The starting design is a 68-residue, three-helix minibinder that lays its first two helices against an Rrf2 family transcriptional regulator from Paracoccus. All structures and binding outcomes described here are computed predictions, with no affinity measurements behind them.

Target sequence: MKLTRYTDYALRALIYLAANDGGLTSIRQIADAHGISQNHLMKIVQDLGNAGFIKTVRGRHGGLRLARPAAEITIGQVVRHTEDDGAMVDCSTCRIAEGCGLPAVFAEAREAFVTVLDRCRLSDVARTPDAFRHLFAV

Starting binder sequence: MKMTKDEYYKEAKKLLQAYKEEKGLSEEDYDDLLTAWFIIALELGNKGTMESIKEAFKKAKEKLEAES

Structure prediction before any mutation:
Amino acid sequence: MKLTRYTDYALRALIYLAANDGGLTSIRQIADAHGISQNHLMKIVQDLGNAGFIKTVRGRHGGLRLARPAAEITIGQVVRHTEDDGAMVDCSTCRIAEGCGLPAVFAEAREAFVTVLDRCRLSDVARTPDAFRHLFAV
Amino acid sequence: MKMTKDEYYKEAKKLLQAYKEEKGLSEEDYDDLLTAWFIIALELGNKGTMESIKEAFKKAKEKLEAES
Repeated sequence: MKLTRYTDYALRALIYLAANDGGLTSIRQIADAHGISQNHLMKIVQDLGNAGFIKTVRGRHGGLRLARPAAEITIGQVVRHTEDDGAMVDCSTCRIAEGCGLPAVFAEAREAFVTVLDRCRLSDVARTPDAFRHLFAV
Repeated sequence: MKMTKDEYYKEAKKLLQAYKEEKGLSEEDYDDLLTAWFIIALELGNKGTMESIKEAFKKAKEKLEAES
């Protein structure tokens, strides 16, 4: 099972902001750190801002920061947002979709997967050795 | 007529890049301009129009010029 590239980039942006705790960050800083195009990053930040994960600060030294403490954001919260329409199976091309039990089973499996991620705080990932990185490999 | 998100950010980048070239902005000044534009655009609600891009751009230029 793989998370989308969108989710990967969203998590990378949030991890960057968590590691830069107390600072304000530019679009270029995040994009350069992770090799993300600025256009893709702007869309991601707009979405994460609307979802309450990122806030903006105007002014002389303005920029981007986390909207809430990194310890209050879980990886599961982010994934639920970025993968909110992510069925594990594509029933649109399935000729037996009517009466098929597979969508329900995979919905349960997806929820179990995301529930495990609810135990992972953004602060833990941003400060923990690389042991967590392979859990989010895509 | 409103643009898609992709069109909106693409048109905004074209405008900001043209300004960078016109004024000979350093990469650092351009970075500040882009970030300021983006923050203001979000606060204005990203209306998806060229008018809204230009409104945020005007405000971003005023902030950058006043502070640099």

From the binder's second helix, Phe38 rests on a hydrophobic patch formed by target Ile27, Met42 and Val45, while binder Ile39 lies against target Thr56, Val57, Arg58 and Gly63. On the first helix, Asp6 pairs with target Lys43 and Tyr9 hydrogen-bonds to target Gln46. The third helix reaches target Arg60 through Glu67. Every mutation is in the binder, and each mutant is built from and compared with the running best, initially this design.

Glu43Phe is predicted to bind much more weakly. The glutamate, on the second helix, forms a salt bridge with target Arg58, which phenylalanine cannot do. Losing that pair is a plausible cause, although the mutant cannot be placed reliably on the target.

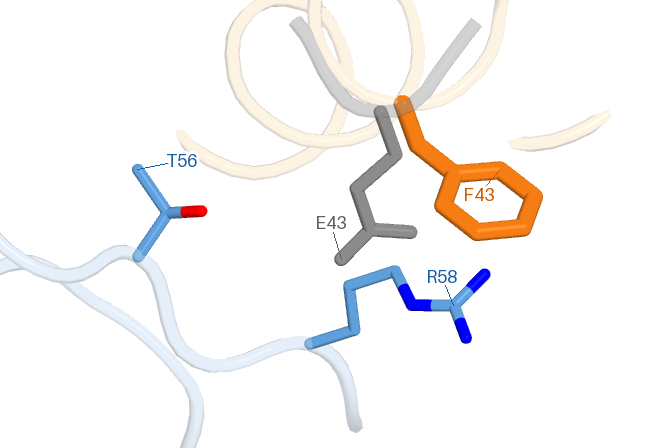
Glu43Phe is shown near target Thr56 and Arg58, with the old side chain gray, the new one orange and target residues blue. Dashes in these pictures mark polar contacts in a single prediction; the text counts only contacts that most of the models share.

Thr35Asn + Asn46Leu is expected to reduce affinity. Binder Thr35 hydrogen-bonds to the backbone of target Ile27, and binder Asn46, in the loop after the second helix, bonds to target Gln46. Both bonds may suffer, but the mutant's pose is uncertain and the effects cannot be separated.

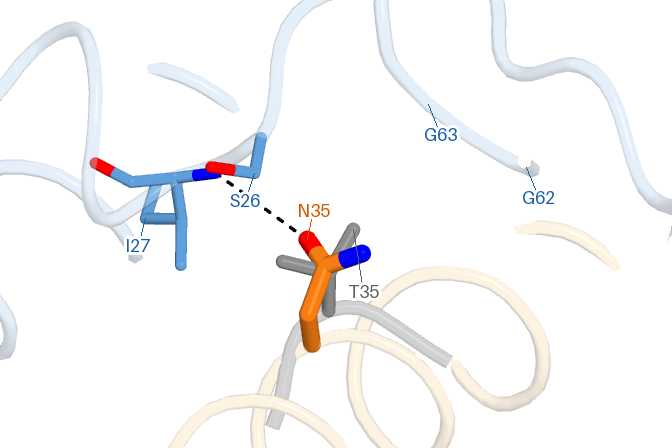
Thr35Asn is shown with target Ser26, Ile27, Gly62 and Gly63.

Leu34Asn + Phe38Trp is computed to be strongly unfavorable. Binder Leu34 grazes the edge of the patch that Phe38 occupies. Tryptophan may crowd this site and asparagine may make its rim too polar, but no dependable pose is available to support either explanation.

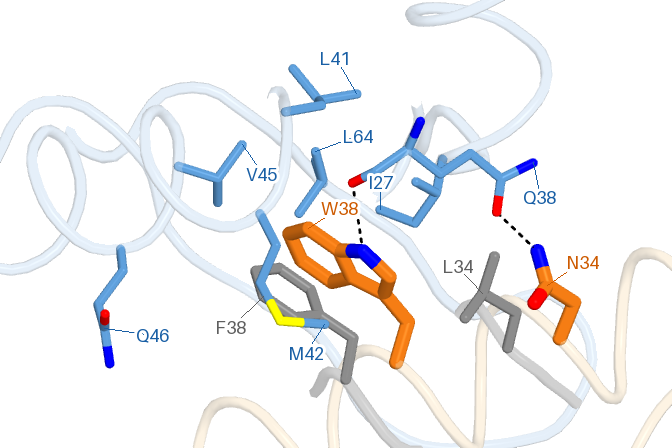
Leu34Asn + Phe38Trp is shown among target residues including Ile27, Gln38, Met42 and Val45.

Lys63Glu is predicted to bind much more tightly. The lysine, on the third helix, makes only glancing contact with the like-charged target Arg58. Glutamate forms a salt bridge with that arginine, packs against it and target Gly59, and hydrogen-bonds to the glycine backbone. The gain probably comes from matching an acid to this basic loop, and the mutant becomes the running best.

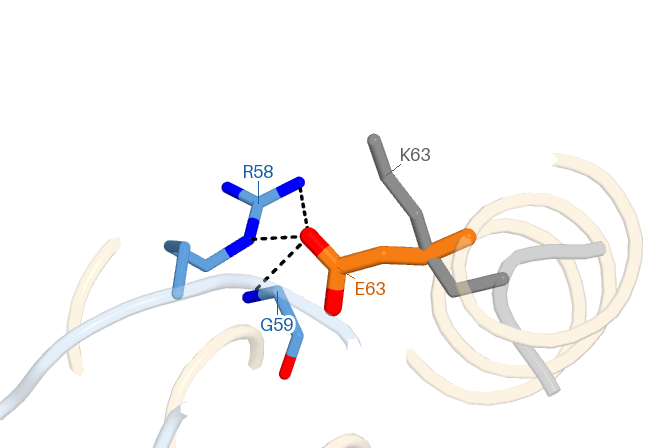
Lys63Glu is shown beside target Arg58 and Gly59.

Phe38Arg is predicted to destabilize the complex greatly. It exchanges the ring lying on target Ile27, Met42 and Val45 for a long, charged side chain. No reliable pose emerges, but such a residue is probably a poor match for a nonpolar surface.

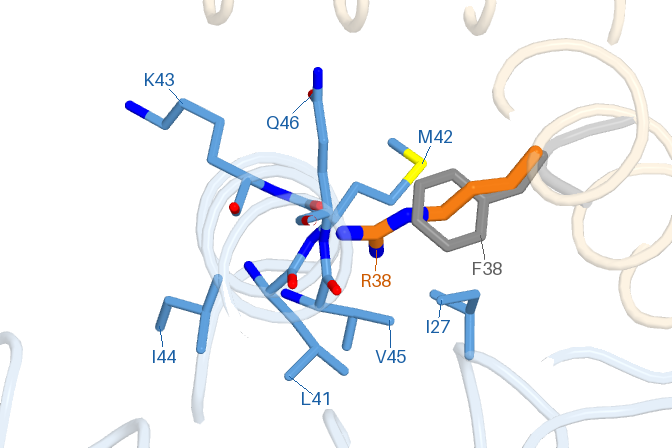
Phe38Arg is laid onto the earlier design's pose, near target Ile27, Met42 and Val45.

Ser68Gln leaves predicted affinity about the same. At the binder's C-terminus, either residue merely brushes target Arg60, so there appears to be little to gain or lose. Serine is retained.

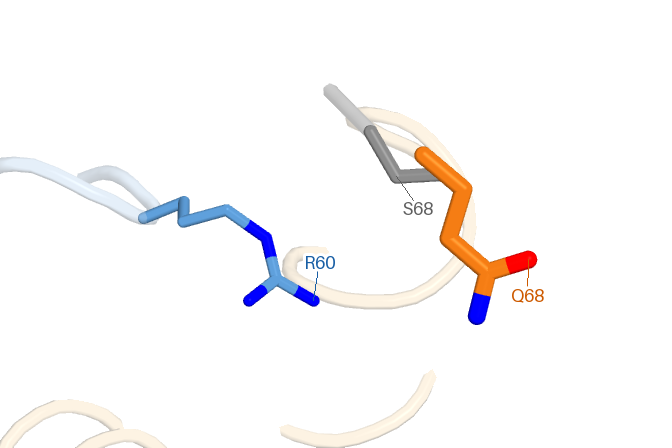
Ser68Gln is shown beside target Arg60.

Asn46Tyr + Ser68Gln is expected to reduce affinity sharply. Because Ser68Gln alone is neutral, the tyrosine is the likely cause. Binder Asn46 packs against and hydrogen-bonds to target Gln46, an arrangement that a bulky ring may be unable to reproduce, though the mutant's placement is unresolved.

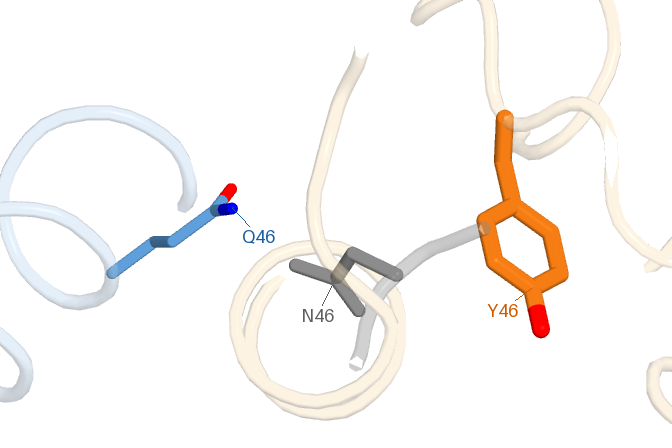
Asn46Tyr is laid onto the earlier design's pose, beside target Gln46.

Gln17Arg is computed to be neutral. Neither side chain at this first-helix position keeps a lasting contact with the target, which probably explains the indifference. The mutation is not kept.

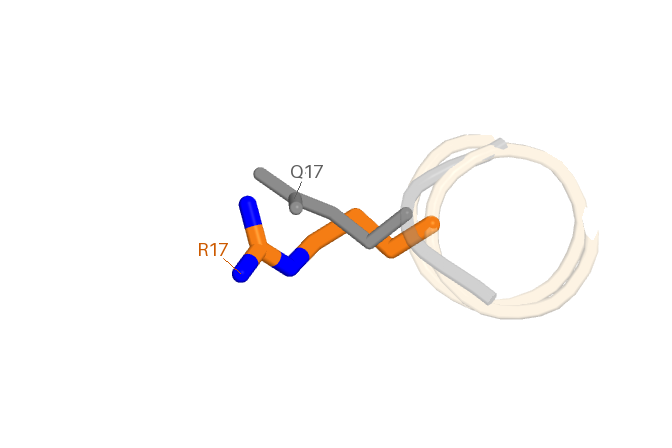
Gln17Arg is shown with no target residue close enough to draw.

Lys10Gln is predicted to bind about as tightly as the running best and is set aside. Lys10, on the first helix, hydrogen-bonds through its backbone to target Asn39, whereas glutamine only skims that residue. The bond from binder Glu67 to the backbone of target Arg60 also disappears, suggesting that neither bond is essential.

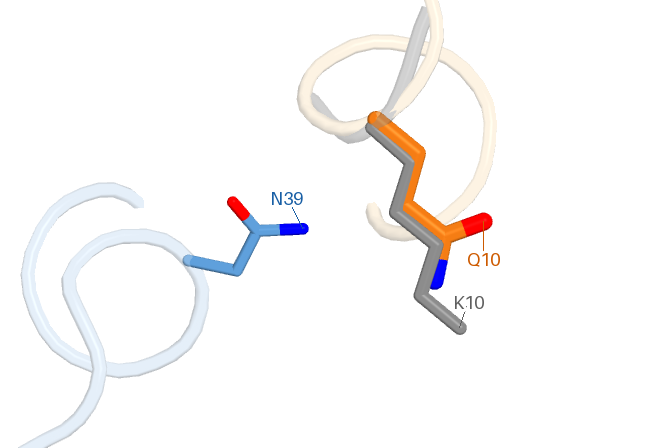
Lys10Gln is shown beside target Asn39.

Phe38Met + Ser68Thr is computed to be highly unfavorable. Methionine still contacts target Ile27, Met42 and Val45, while threonine loses the terminal residue's faint contact with target Arg60. Elsewhere, binder Lys10 loses its bond to target Asn39, and binder Glu27 its salt bridge with target Arg28. A flexible chain may fill the patch less well than a flat ring, but neither mutation is tested alone.

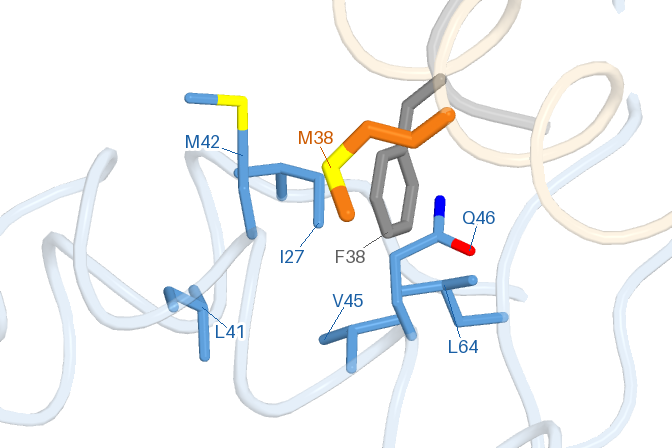
Phe38Met is shown among target residues including Ile27, Met42 and Val45.

Phe38Tyr is predicted to bind far more weakly. Tyrosine stays against target Ile27 and Met42 and adds a hydrogen bond to the methionine backbone, but loses contact with target Val45. Accommodating the hydroxyl seems to cost more in nonpolar packing than the new bond returns.

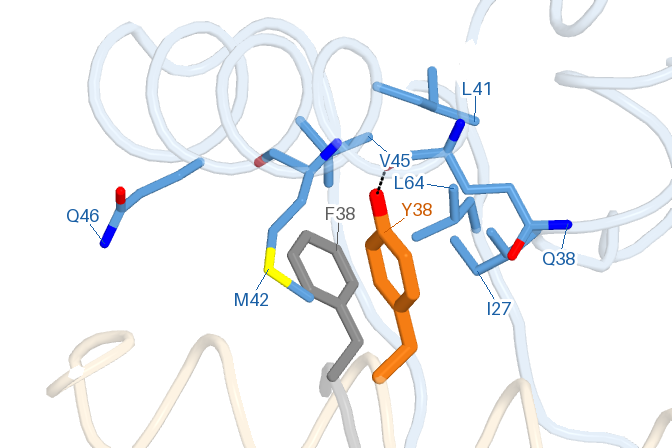
Phe38Tyr is shown with nearby target residues including Ile27, Met42 and Val45.

Lys10Arg is expected to leave affinity essentially unchanged and is not adopted. Arginine preserves the charge but, like glutamine, gives up the backbone bond to target Asn39 for a marginal contact. The position again appears tolerant.

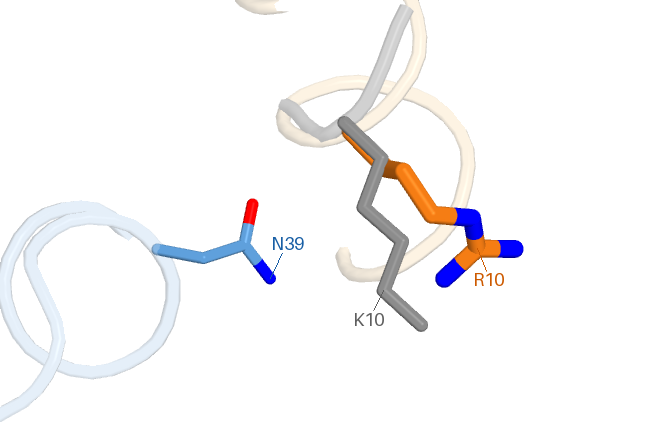
Lys10Arg is shown beside target Asn39.

Phe38Asp is predicted to destabilize the complex. Aspartate keeps contact with target Ile27 and Met42 but trades target Val45 for packing and hydrogen bonds with target Gln46. Binder Ile39 gains contact with target Leu64, while binder Asp6 stops packing against target Lys43, and binder Lys13 loses its bond to target Gln38 and its contact with target Met42. The new polar bonds may partly offset the missing ring, which would explain a milder penalty than with tyrosine or arginine.

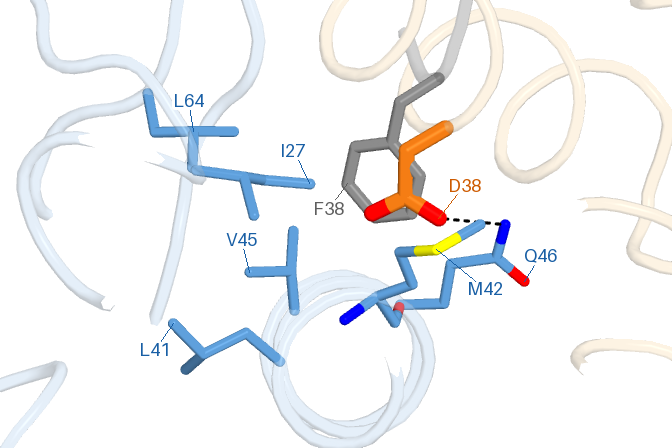
Phe38Asp is shown among target residues including Ile27, Met42, Val45 and Gln46.

Glu67Asn is computed to make little difference. The glutamate lies against target Gly59 and Arg60 and hydrogen-bonds with the latter, which the shorter asparagine hardly reaches. Binder Lys10 also loses its bond to target Asn39. The contacts do not explain why these losses are tolerated, and glutamate stays.

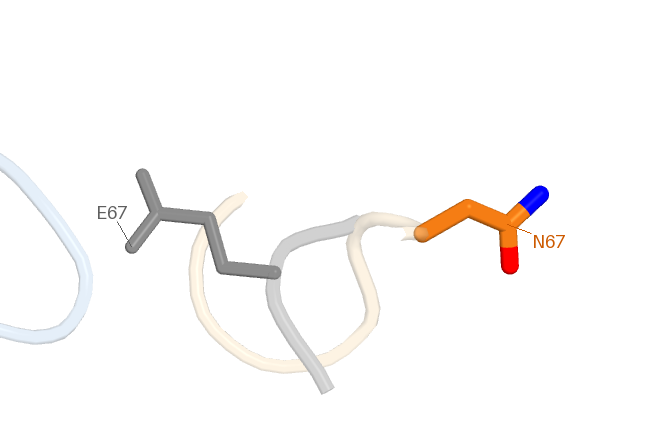
Glu67Asn is shown with the old binder laid onto the new pose and no target residue close enough to draw.

Lys13Leu + Thr35Asp is expected to enhance affinity. On the first helix, leucine gives up the lysine's hydrogen bond to target Gln38 and its contact with target Met42, and rests against target Gln38 and Asn39. Aspartate, like threonine, sits against target Ser26 and bonds to the backbone of target Ile27, where a carboxylate could be a good acceptor.

Binder Tyr9 and Lys10 now pack against target Asn39, and binder Leu34 against target Met42. The Lys10 backbone bond is lost, as is the packing of binder Ile39 against target Val57 and of binder Glu63 against target Arg58, though that salt bridge persists. Neither mutation can be credited separately, and both join Lys63Glu in the running best.

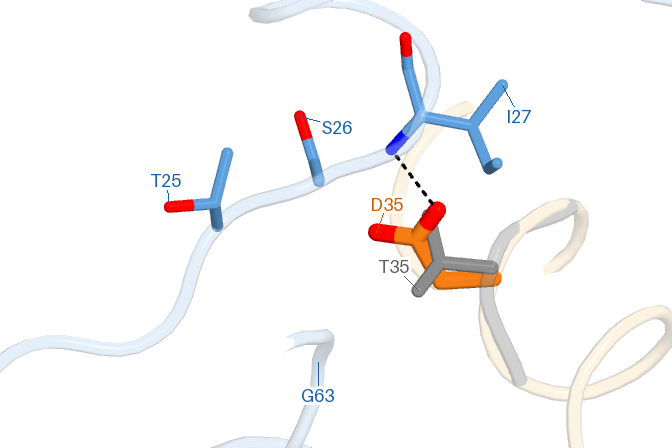
Thr35Asp is shown with target Thr25, Ser26, Ile27 and Gly63.

Phe38Val + Asn46Gln is predicted to bind much more weakly. Valine touches the same hydrophobic residues as phenylalanine, but the new glutamine loses the hydrogen bond to target Gln46. Binder Lys5 and Asp6 also stop packing against target Lys43, and Asp6 loses a bond to target Asn39. An underfilled patch and an overlong amide side chain could each contribute.

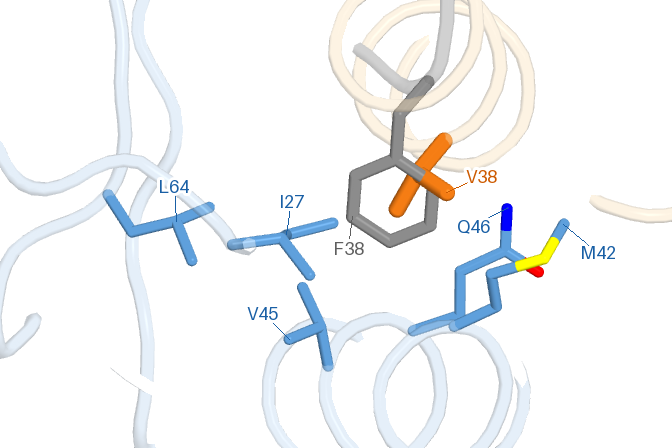
Phe38Val is shown with target Ile27, Met42, Val45, Gln46 and Leu64.

Leu34Phe + Ile40Gln is computed to be strongly unfavorable. Phenylalanine keeps the leucine's contacts with target Ile27 and Met42 and adds target Gln38, while glutamine largely gives up the isoleucine's packing against target Arg58. Binder Tyr9 and Lys10 no longer pack against target Asn39, nor binder Leu13 against target Gln38. The larger ring may displace the first helix, but weaker packing at the arginine could matter as well.

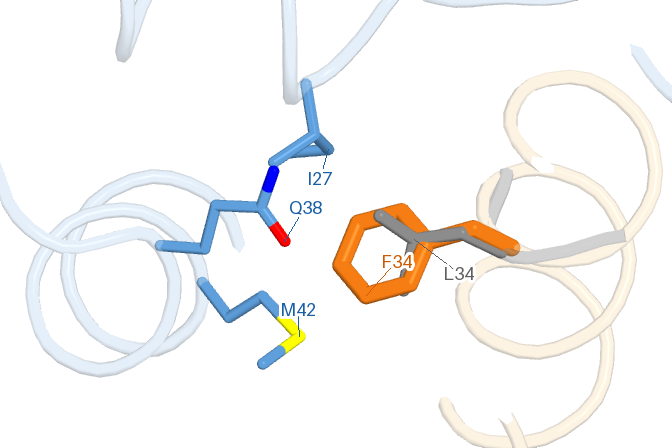
Leu34Phe is shown with target Ile27, Gln38 and Met42.

Ile40Tyr is expected to reduce affinity. Tyrosine retains packing against target Arg58 and adds a hydrogen bond to it, but binder Glu63 loses its salt bridge to the same arginine. Binder Leu13 replaces Leu34 against target Met42, and binder Ile39 loses contact with target Gly63. The new bond plausibly comes at the expense of a more valuable charge pair.

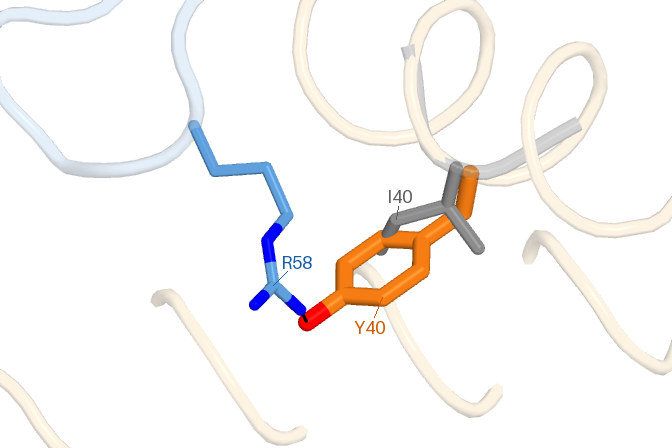
Ile40Tyr is shown beside target Arg58.

The best design overall carries Lys13Leu + Thr35Asp + Lys63Glu. It is predicted to bind much more tightly than the starting design, and its interface is modelled with confidence.

Final binder sequence: MKMTKDEYYKEALKLLQAYKEEKGLSEEDYDDLLDAWFIIALELGNKGTMESIKEAFKKAKEELEAES

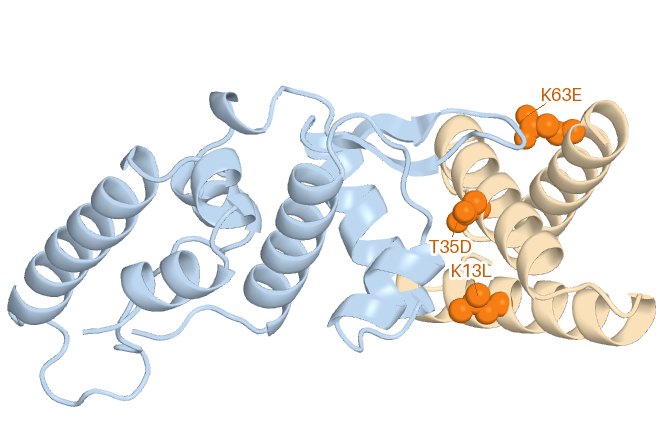
The whole final complex is shown with the target pale blue, the binder pale orange and the side chains that differ from the start as orange spheres.

For this target, the predictions favor a hydrophobic center flanked by acids that meet the target's basic residues. At the center, binder position 38 prefers phenylalanine against target Ile27, Met42 and Val45, with binder Leu34 and Ile39 alongside. Target Arg58 is best served by glutamates at binder positions 43 and 63, with binder Ile40 packed against it, and Glu63 provides the clearest single gain. In the final model, binder Asp6 also pairs with target Lys43, binder Glu27 and Asp31 with target Arg28, and binder Asp32 with target Arg60, though these positions are untested. The predictions further favor the short amide of binder Asn46 opposite target Gln46, and binder Leu13 and Asp35 taken together.

Binder positions 10, 17, 67 and 68 tolerate the single mutations tried. The predictions argue against replacing binder Phe38, against a lysine at binder position 63, and against gaining a hydrogen bond at the cost of central packing or a salt bridge to target Arg58.